Biochemist: One valine in a strand of this target offers its backbone to the starting nanobody for hydrogen bonding. The target is a bacterial OmpA-like peptidoglycan-associated protein, and both chains are numbered sequentially, without antibody numbering.

Target: MEAAQARTTQPLTRIEVNGHTDTSGPARYNQGLSERRAAAVAAELVRLGVPRHEIVTRGLGQTQPMVPTPDNTREPQNRRVEIVLR

Starting nanobody: QVQLVESGGGLVQAGGSLRLSCAASGRTSSINSMGWFRQAPGKERESVAAIILAIGLTHYADSVKGRFTISRDNSKNTVYLQMNSLKPEDTAVYYCAAGFAGPVLSDSGVDYWGQGTQVTVSS

The predicted pose of the binder on its target:
């Protein structure tokens, strides 16, 4: 990806869809959940007219909290999907 | 942790215009979509318009397309609903909505609601 982007002849506009969880529940489960959340949101963007090739999804599990918490803590602000224009 | 405050509602004659505003405050960094819903007496609350704040993508209910416009300010903490060519059937309580996930197109996608502002369109 990095090398390909550096070699393109036009700017790549990319919409990143990054899924996140809080720390409640097992980390492995939360990784899968964050991936599913990102995929669901990407599907919604496609229905709204965003070309699929402009969207990249990632699941980040509980590893990048917006609000720091102890382990096993429900935090609605961390249960989020970030949409970022790159 | 997020507060949504609507303003701009009121009484207007059919054919008129109103502009609603909704200001988000508190921990707004997790908000990716804001929008407007409305509920008329005896009806279920329905989506009116939504915007994805980071990319400006919008969606409208068919009943308001061409008449209503959702927009955002540069800070992305305030959204507006410009309502033109108002009809009596647009009479409802209008609610600002914010979500941490995808577009706020149904009640289940909404994480925070405003208290609502009354819009009344007289014949």
């Amino acid at each position: 990806m990095e090398a390909a982007q550096a070699r393109t002849t036009q700017p790549l506009t990319r919409i990143e869809v990054n899924g996140h969880t809080d720390t409640s529940g097992p980390a492995r489960y939360n990784q899968g959940l964050s991936e599913r959340r990102a995929a669901a949101v990407a599907a919604e963007l496609v229905r709204l007219g965003v070309p699929r090739h402009e969207i990249v999804t990632r699941g980040l599990g509980q590893t990048q909290p917006m609000v720091p918490t102890p382990d096993n803590t429900r935090e609605p602000q961390n249960r989020r999907v970030e949409i970022v224009l790159r | 942790q997020v507060q949504l405050v609507e303003s701009g509602g009121g009484l207007v004659q059919a054919g008129g215009s109103l502009r609603l505003s909704c200001a988000a405050s508190g921990r707004t960094s997790s908000i990716n979509s804001m929008g407007w819903f409305r509920q008329a007496p005896g009806k279920e609350r329905e989506s009116v318009a939504a915007i994805i704040l980071a990319i400006g993508l919008t969606h409208y209910a068919d009943s308001v397309k061409g008449r209503f416009t959702i927009s955002r300010d540069n800070s992305k903490n305030t959204v507006y609903l410009q309502m033109n060519s108002l009809k009596p059937e647009d009479t409802a309580v209008y609610y600002c909505a914010a979500g941490f996930a995808g577009p706020v197109l149904s009640d289940s996608g909404v994480d925070y609601w405003g208290q609502g502002t009354q819009v009344t369109v007289s014949s």

How do they meet?

Structural biologist: Every structure and outcome here comes from computation, and nothing is measured. That valine is target V81, bonded to binder N32 and F100. CDR1 lies against target M66 and Q77, CDR2 against L45, L48 and I83, and CDR3 reaches from P76 and R80 to E44 and L48. Each variant is compared with the best design so far, the reference.

Biochemist: If I55L, A101K and L105R go in, what happens to binding?

Structural biologist: Predicted binding increases, and this becomes the reference. In CDR2, I55 only grazes the target, whereas leucine settles against nonpolar I15, L45 and I83. In CDR3, position 101 trades target V81 for R37, while R105 keeps the contact with target L48 and adds a salt bridge to E44. Any of these could contribute.

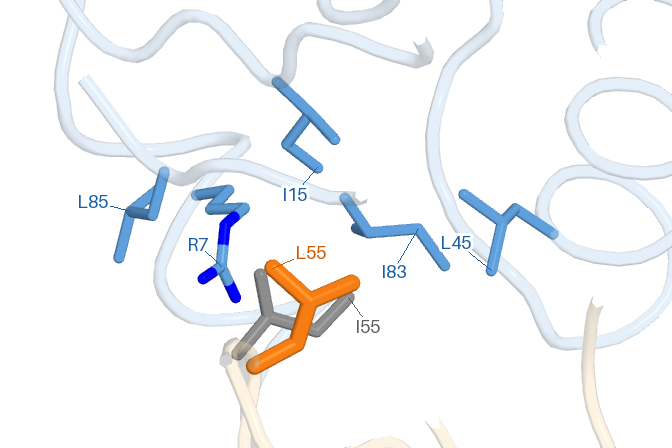
I55L beside target I15, L45 and I83, with the old side chain gray, the new one orange and target residues blue. Each close-up shows one of several predicted models, with close polar atoms joined by dashes; some don't hold up in repeat predictions, and the text doesn't count them.

Biochemist: Do A54V and L55F help or hurt?

Structural biologist: They hurt badly in the prediction, which finds no reliable pose. Binder A54 only brushes target I83, and L55 already fits the nonpolar patch, so the extra bulk may cause crowding.

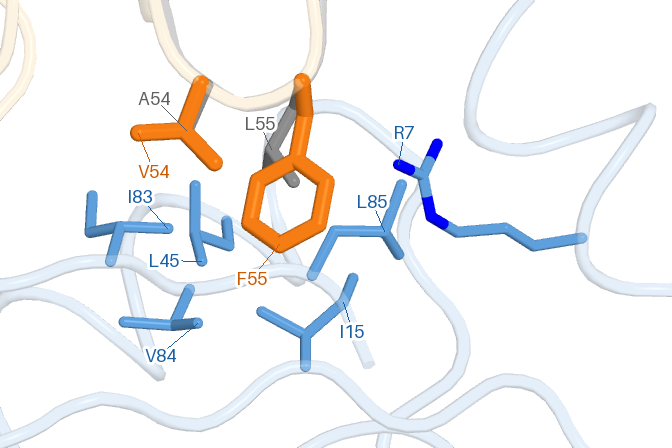
L55F and A54V overlaid on the reference pose, near target I15, L45 and I83.

Biochemist: Would S29G, R105K and Y112W be an upgrade?

Structural biologist: More of a wash, computationally, so the reference stays. K105 keeps the salt bridge to target E44 but leaves L48, suggesting that either positive residue can serve. G29 nearly loses target M66, and position 112 has no lasting contact either way. Binder A54 gains target I83, while S30 loses a hydrogen bond to Q77.

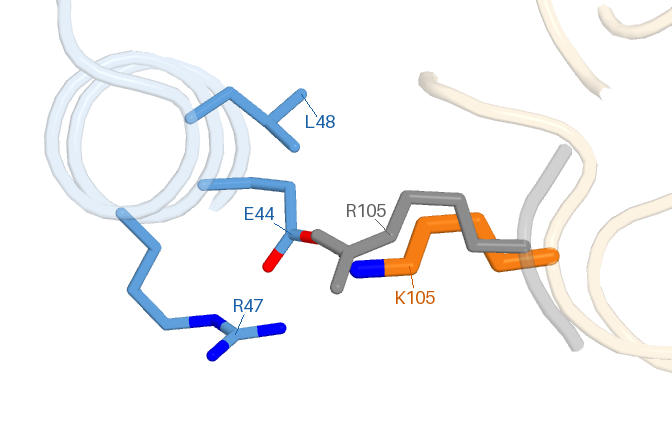
R105K beside target E44, R47 and L48.

Biochemist: Are K101R and Y112P favourable?

Structural biologist: No, strongly unfavourable as modelled, with no dependable pose. K101 lies against target R37, where arginine's broader charged head might fit poorly. Y112 makes no stable contact, but proline could distort the base of CDR3.

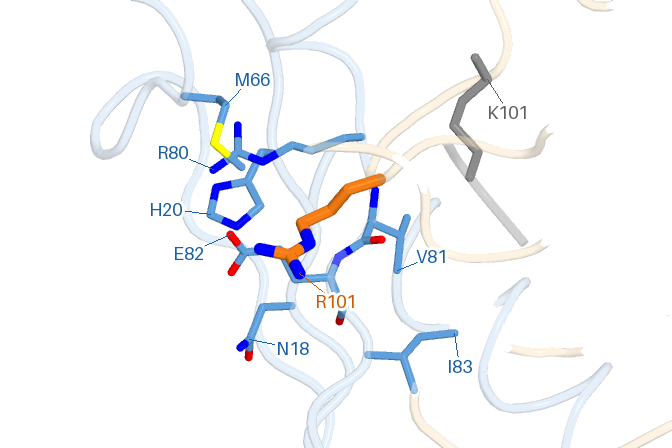
K101R overlaid on the reference pose, near target R80, V81 and E82.

Biochemist: What happens with T58L and R105F?

Structural biologist: Predicted binding decreases sharply. F105 still touches target L48 but cannot form the salt bridge with E44, a plausible cause. Binder P103 also loses target E44, and S30 loses packing against Q77. Position 58 stays clear of the target, though an indirect effect is possible.

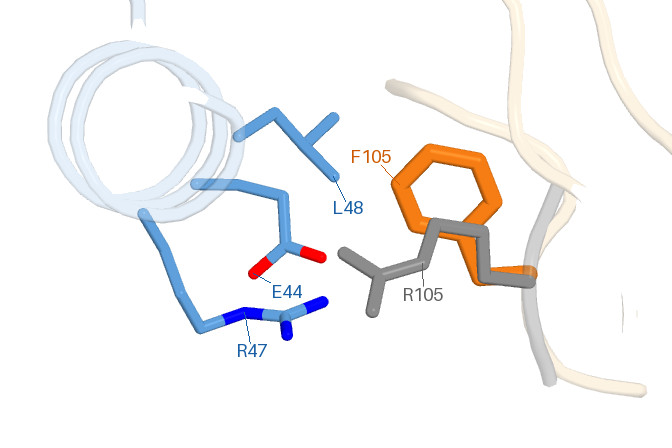
R105F beside target E44, R47 and L48.

Biochemist: Do S30N and T58Y help or hurt?

Structural biologist: The model says they hurt considerably. S30, in CDR1, hydrogen-bonds to both the side chain and backbone of target Q77 and packs against Q77 and R80. The longer asparagine keeps the backbone bond but shifts toward M66, so serine may simply fit better. Binder S29 loses target M66, F100 loses P76, and Y58 finds no partner.

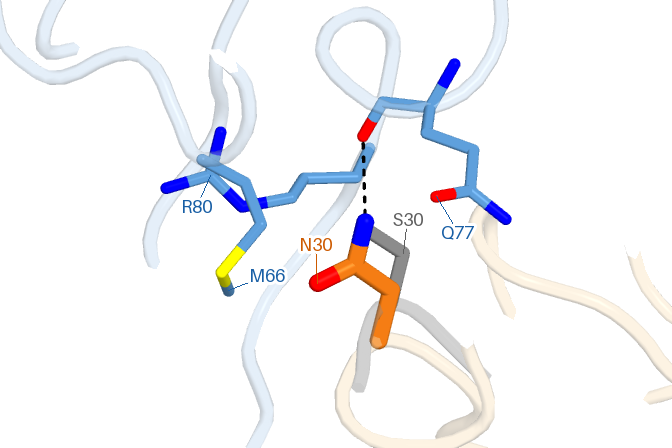
S30N beside target M66, Q77 and R80.

Biochemist: Suppose someone swaps in N32S and L57H. An upgrade?

Structural biologist: No, a large predicted downgrade. Binder N32 bonds to the backbone of target V81 and rests on I83, and the shorter serine hardly reaches either. In CDR2, the more polar H57 leaves target L48 for V50. Binder R105 gains packing against target E44, which apparently cannot compensate.

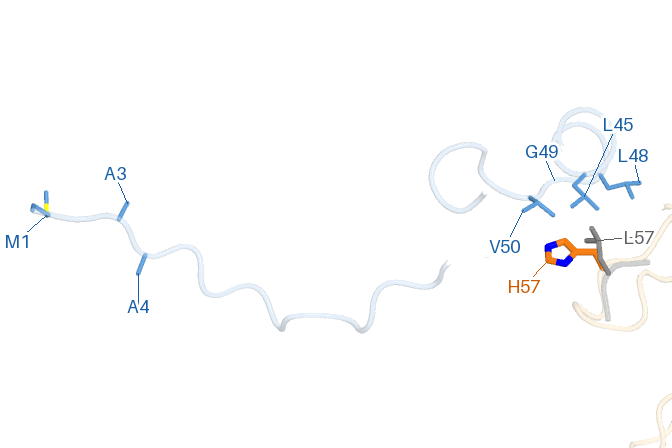
L57H beside target L45, L48 and V50.

Biochemist: Is the combination of S30T, L57D and P103G favourable?

Structural biologist: It is predicted to be very unfavourable, and no credible complex emerges. Threonine may crowd the bonds from S30 to target Q77, aspartate puts charge where leucine meets target L48, and glycine removes the ring lying on target E44 and L48. Their effects cannot be separated.

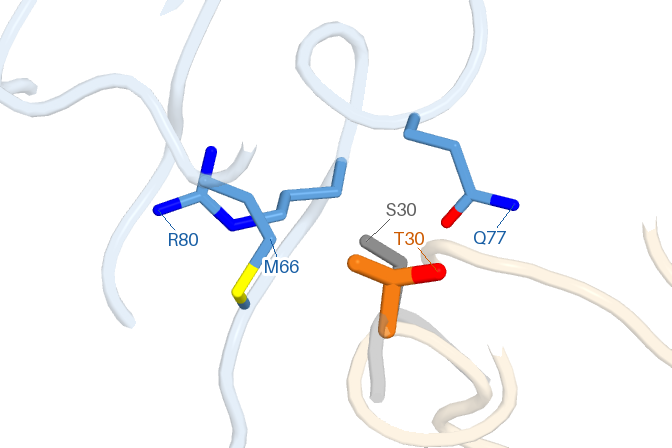
S30T overlaid on the reference pose, near target M66, Q77 and R80.

Biochemist: What do F100P and R105Q do to binding?

Structural biologist: Expected binding drops steeply, and the pose becomes uncertain. F100 lies on target P76, Q77 and R80 and pairs backbone to backbone with V81. Proline lacks an amide hydrogen and could disrupt that pairing, while neutral Q105 cannot form a salt bridge with target E44.

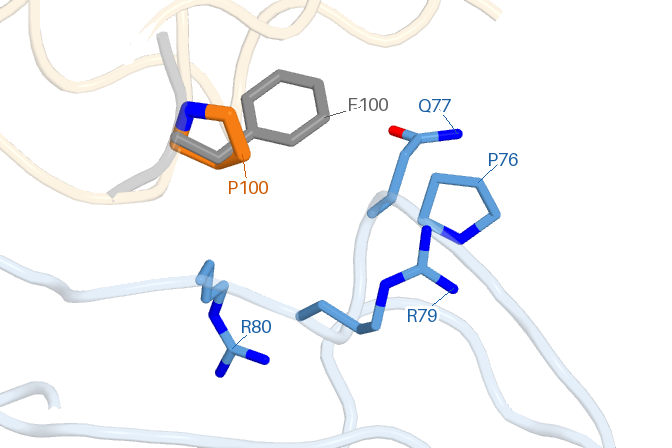
F100P beside target P76, Q77, R79 and R80.

Biochemist: Do L55I, T58K and K101F help or hurt?

Structural biologist: Neither, by prediction, so none is kept. I55 holds target I83 and gains L85 but loses I15 and L45. F101 spreads beyond target R37 to R79, R80 and V81, while K58 just skims M1. A gain at 101 might be offsetting a loss at 55.

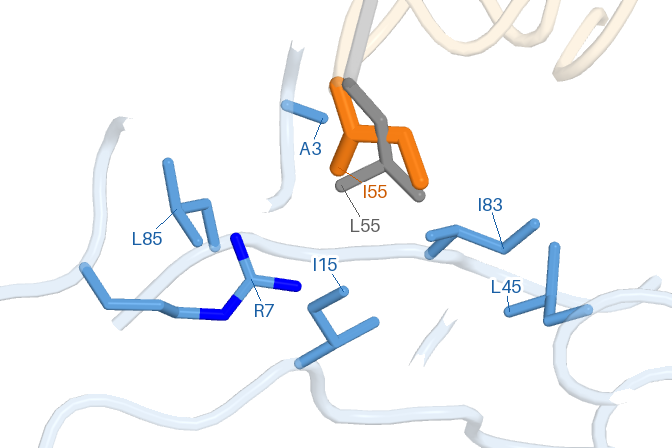
L55I beside target I15, L45, I83 and L85.

Biochemist: Would N32S, I52A and L57I be an upgrade?

Structural biologist: No, a severe computed downgrade, without a trustworthy pose. Serine again replaces the asparagine bonded to target V81. Alanine probably leaves a gap where binder I52 meets target L45 and I83, and isoleucine changes the shape presented to target L48.

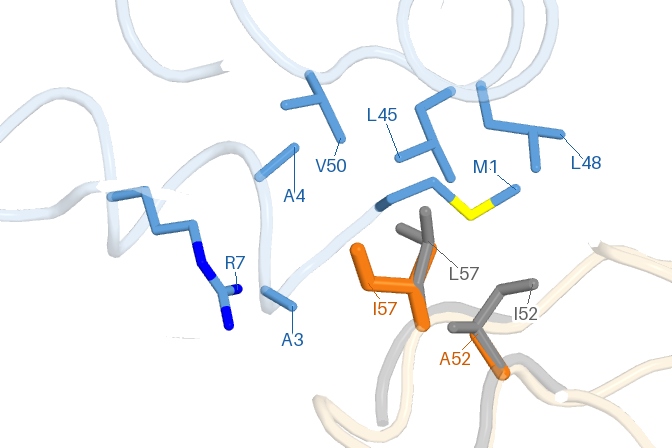
L57I and I52A overlaid on the reference pose, near target L45, L48 and V50.

Biochemist: Are F100R and K101L favourable?

Structural biologist: Yes, favourable in the model, and this is the new reference. R100 keeps the backbone pairing with target V81 and the packing on P76 and R80, gives up Q77, and adds hydrogen bonds to the backbones of P76 and R79. These may outweigh the nearby like charge of R79. L101 touches target R80 as well as R37, and removing lysine's charge among arginines may help too.

CDR1 readjusts: R27 exchanges its backbone bond to target Q77 for a side-chain one, and S30 loses its bond to that residue's backbone while replacing S29 on target M66. Binder A54 also gains target I83.

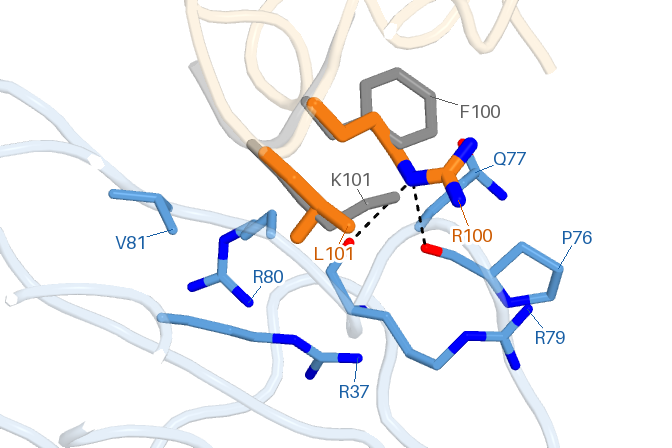
F100R and K101L beside target R37, P76, R79, R80 and V81.

Biochemist: What happens with I52L and R100F?

Structural biologist: Predicted binding decreases. F100 regains target Q77 but loses the hydrogen bonds to P76 and R79, and CDR1 largely returns to its earlier contacts. L52 loosens from target L45, and binder N32 loses its packing on I83. This is consistent with arginine being useful at 100, but I52L could account for the decline.

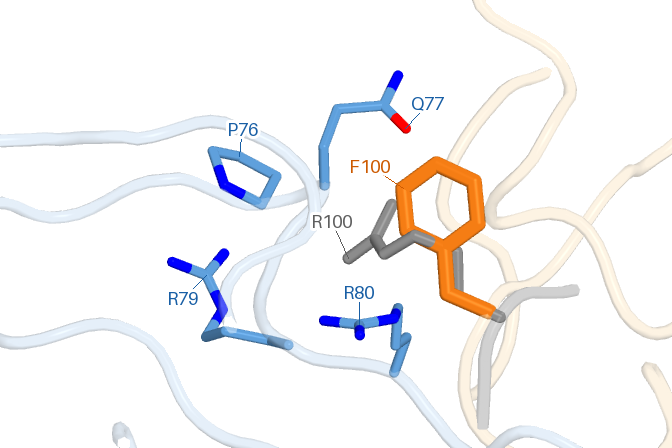
R100F beside target P76, Q77, R79 and R80.

Biochemist: Do R27N and L55F help or hurt?

Structural biologist: They are predicted to hurt greatly, leaving no convincing pose. Asparagine may be too short to replace binder R27 against target V67 and Q77. L55 nestles among target I15, L45, I83 and L85, and phenylalanine there again accompanies a lost pose, though never as the sole substitution.

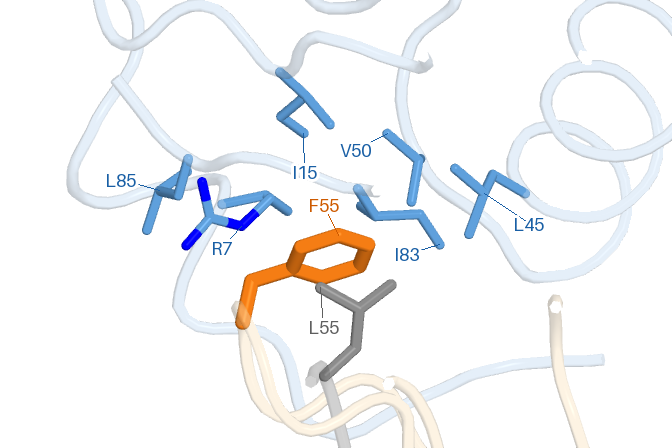
L55F beside target I15, L45, I83 and L85.

Biochemist: Suppose I52L comes with L57F. An upgrade?

Structural biologist: No, a major downgrade as modelled. L52 moves from target L45 to I83. F57 touches target V50 as well as L48, but binder H59 loses L48. The ring may displace its neighbour, so touching more residues need not mean fitting better.

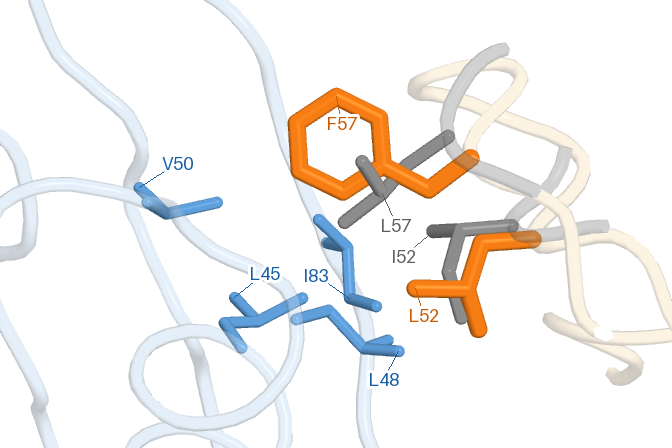
L57F and I52L beside target L45, L48, V50 and I83.

Biochemist: Are P103I and V104P favourable?

Structural biologist: Yes, the prediction is favourable, and both enter the reference. P103 rests on charged target E44, whereas isoleucine reaches V41 and L45, better partners for a hydrocarbon side chain. Position 104 has no stable contact before or after, though proline might stiffen CDR3. Binder I52 gains target L48 and I83, and L101 gains R79, while R27 loses V67 and L55 loses L45.

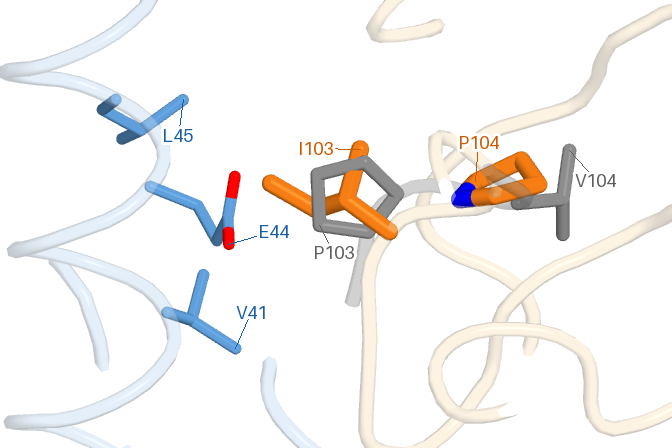
P103I and V104P beside target V41, E44 and L45.

Biochemist: What do R27Y, L55M and I103Y do?

Structural biologist: Computed binding falls a long way. Y27 still lies on target Q77, but M55 exchanges target I15 and L85 for L45, and Y103 leaves V41 and L45 for E44, perhaps because its ring is too large. Packing also disappears between binder I52 and target I83, R100 and R80, and L101 and R79.

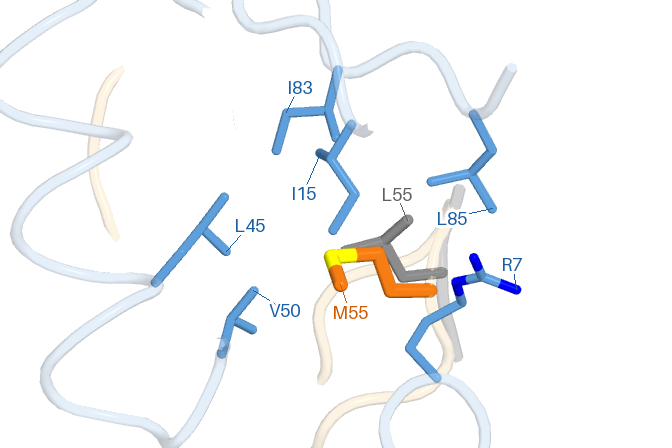
L55M beside target I15, L45, I83 and L85.

Biochemist: Do A54Y and G102F help or hurt?

Structural biologist: They hurt heavily in the model, and no pose is reliable. Binder A54 only grazes target I83 and L85, as G102 does V41. Such light contact need not mean spare room: rings may clash, and CDR3 may need glycine's flexibility.

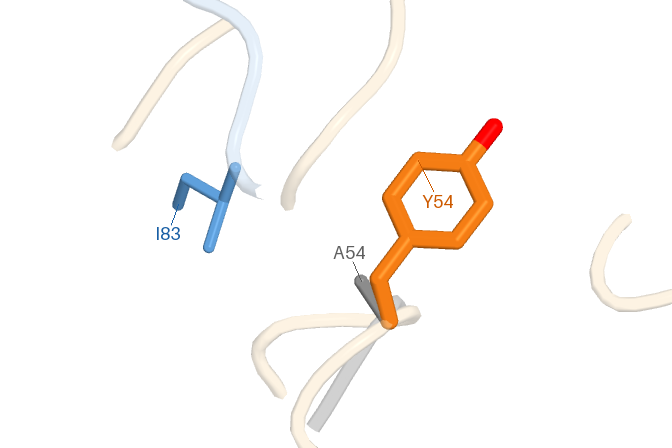
A54Y overlaid on the reference pose, near target I83.

Biochemist: Would I52N, L55Y and L101V be an upgrade?

Structural biologist: No, a steep predicted downgrade, again without a dependable pose. Polar asparagine replaces I52 against target L45, L48 and I83, and bulky tyrosine replaces L55 against I15, I83 and L85. Valine shortens the side chain lying along target R37, R79 and R80. Each could plausibly spoil the fit.

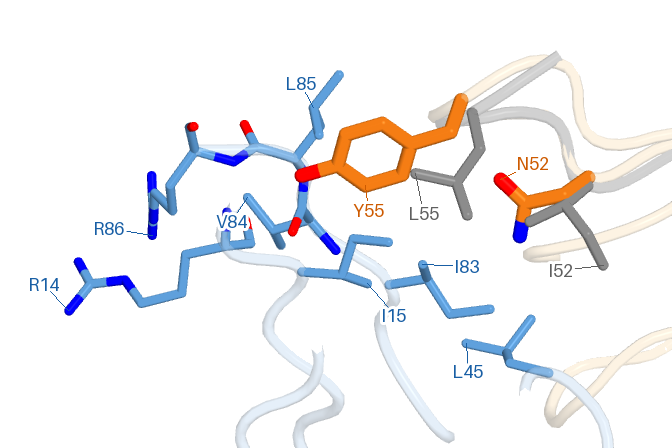
L55Y and I52N overlaid on the reference pose, near target I15, L45, I83 and L85.

Biochemist: Which design is best overall?

Structural biologist: The one carrying I55L, F100R, A101L, P103I, V104P and L105R. It is predicted to bind far better than the start, with a confidently modelled interface.

Final nanobody: QVQLVESGGGLVQAGGSLRLSCAASGRTSSINSMGWFRQAPGKERESVAAIILALGLTHYADSVKGRFTISRDNSKNTVYLQMNSLKPEDTAVYYCAAGRLGIPRSDSGVDYWGQGTQVTVSS

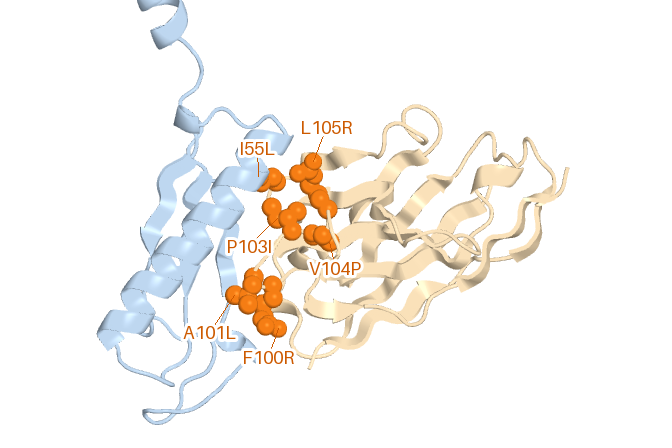
The whole final complex, with the target pale blue, the binder pale orange and side chains that differ from the start as orange spheres.

Biochemist: So what does this target want from a binder?

Structural biologist: The predictions favour aliphatic side chains on its nonpolar surface: binder I52, L55, L57 and I103 against target I15, V41, L45, L48, I83 and L85. They also favour keeping the hydrogen bonds from binder N32 and the backbone of 100 to target V81, with S30 beside Q77. Arginine at 100 can bond to the backbones of target P76 and R79, uncharged L101 suits the neighbouring arginines, and a positive residue at 105 pairs with target E44.

The predictions disfavour variants with aromatic rings at binder 54, 55, 57, 102 or 103, small or polar residues at 52, polar ones at 57, serine at 32, proline at 100 or 112, or no charge at 105. Because substitutions always come in groups, each of these preferences remains an inference.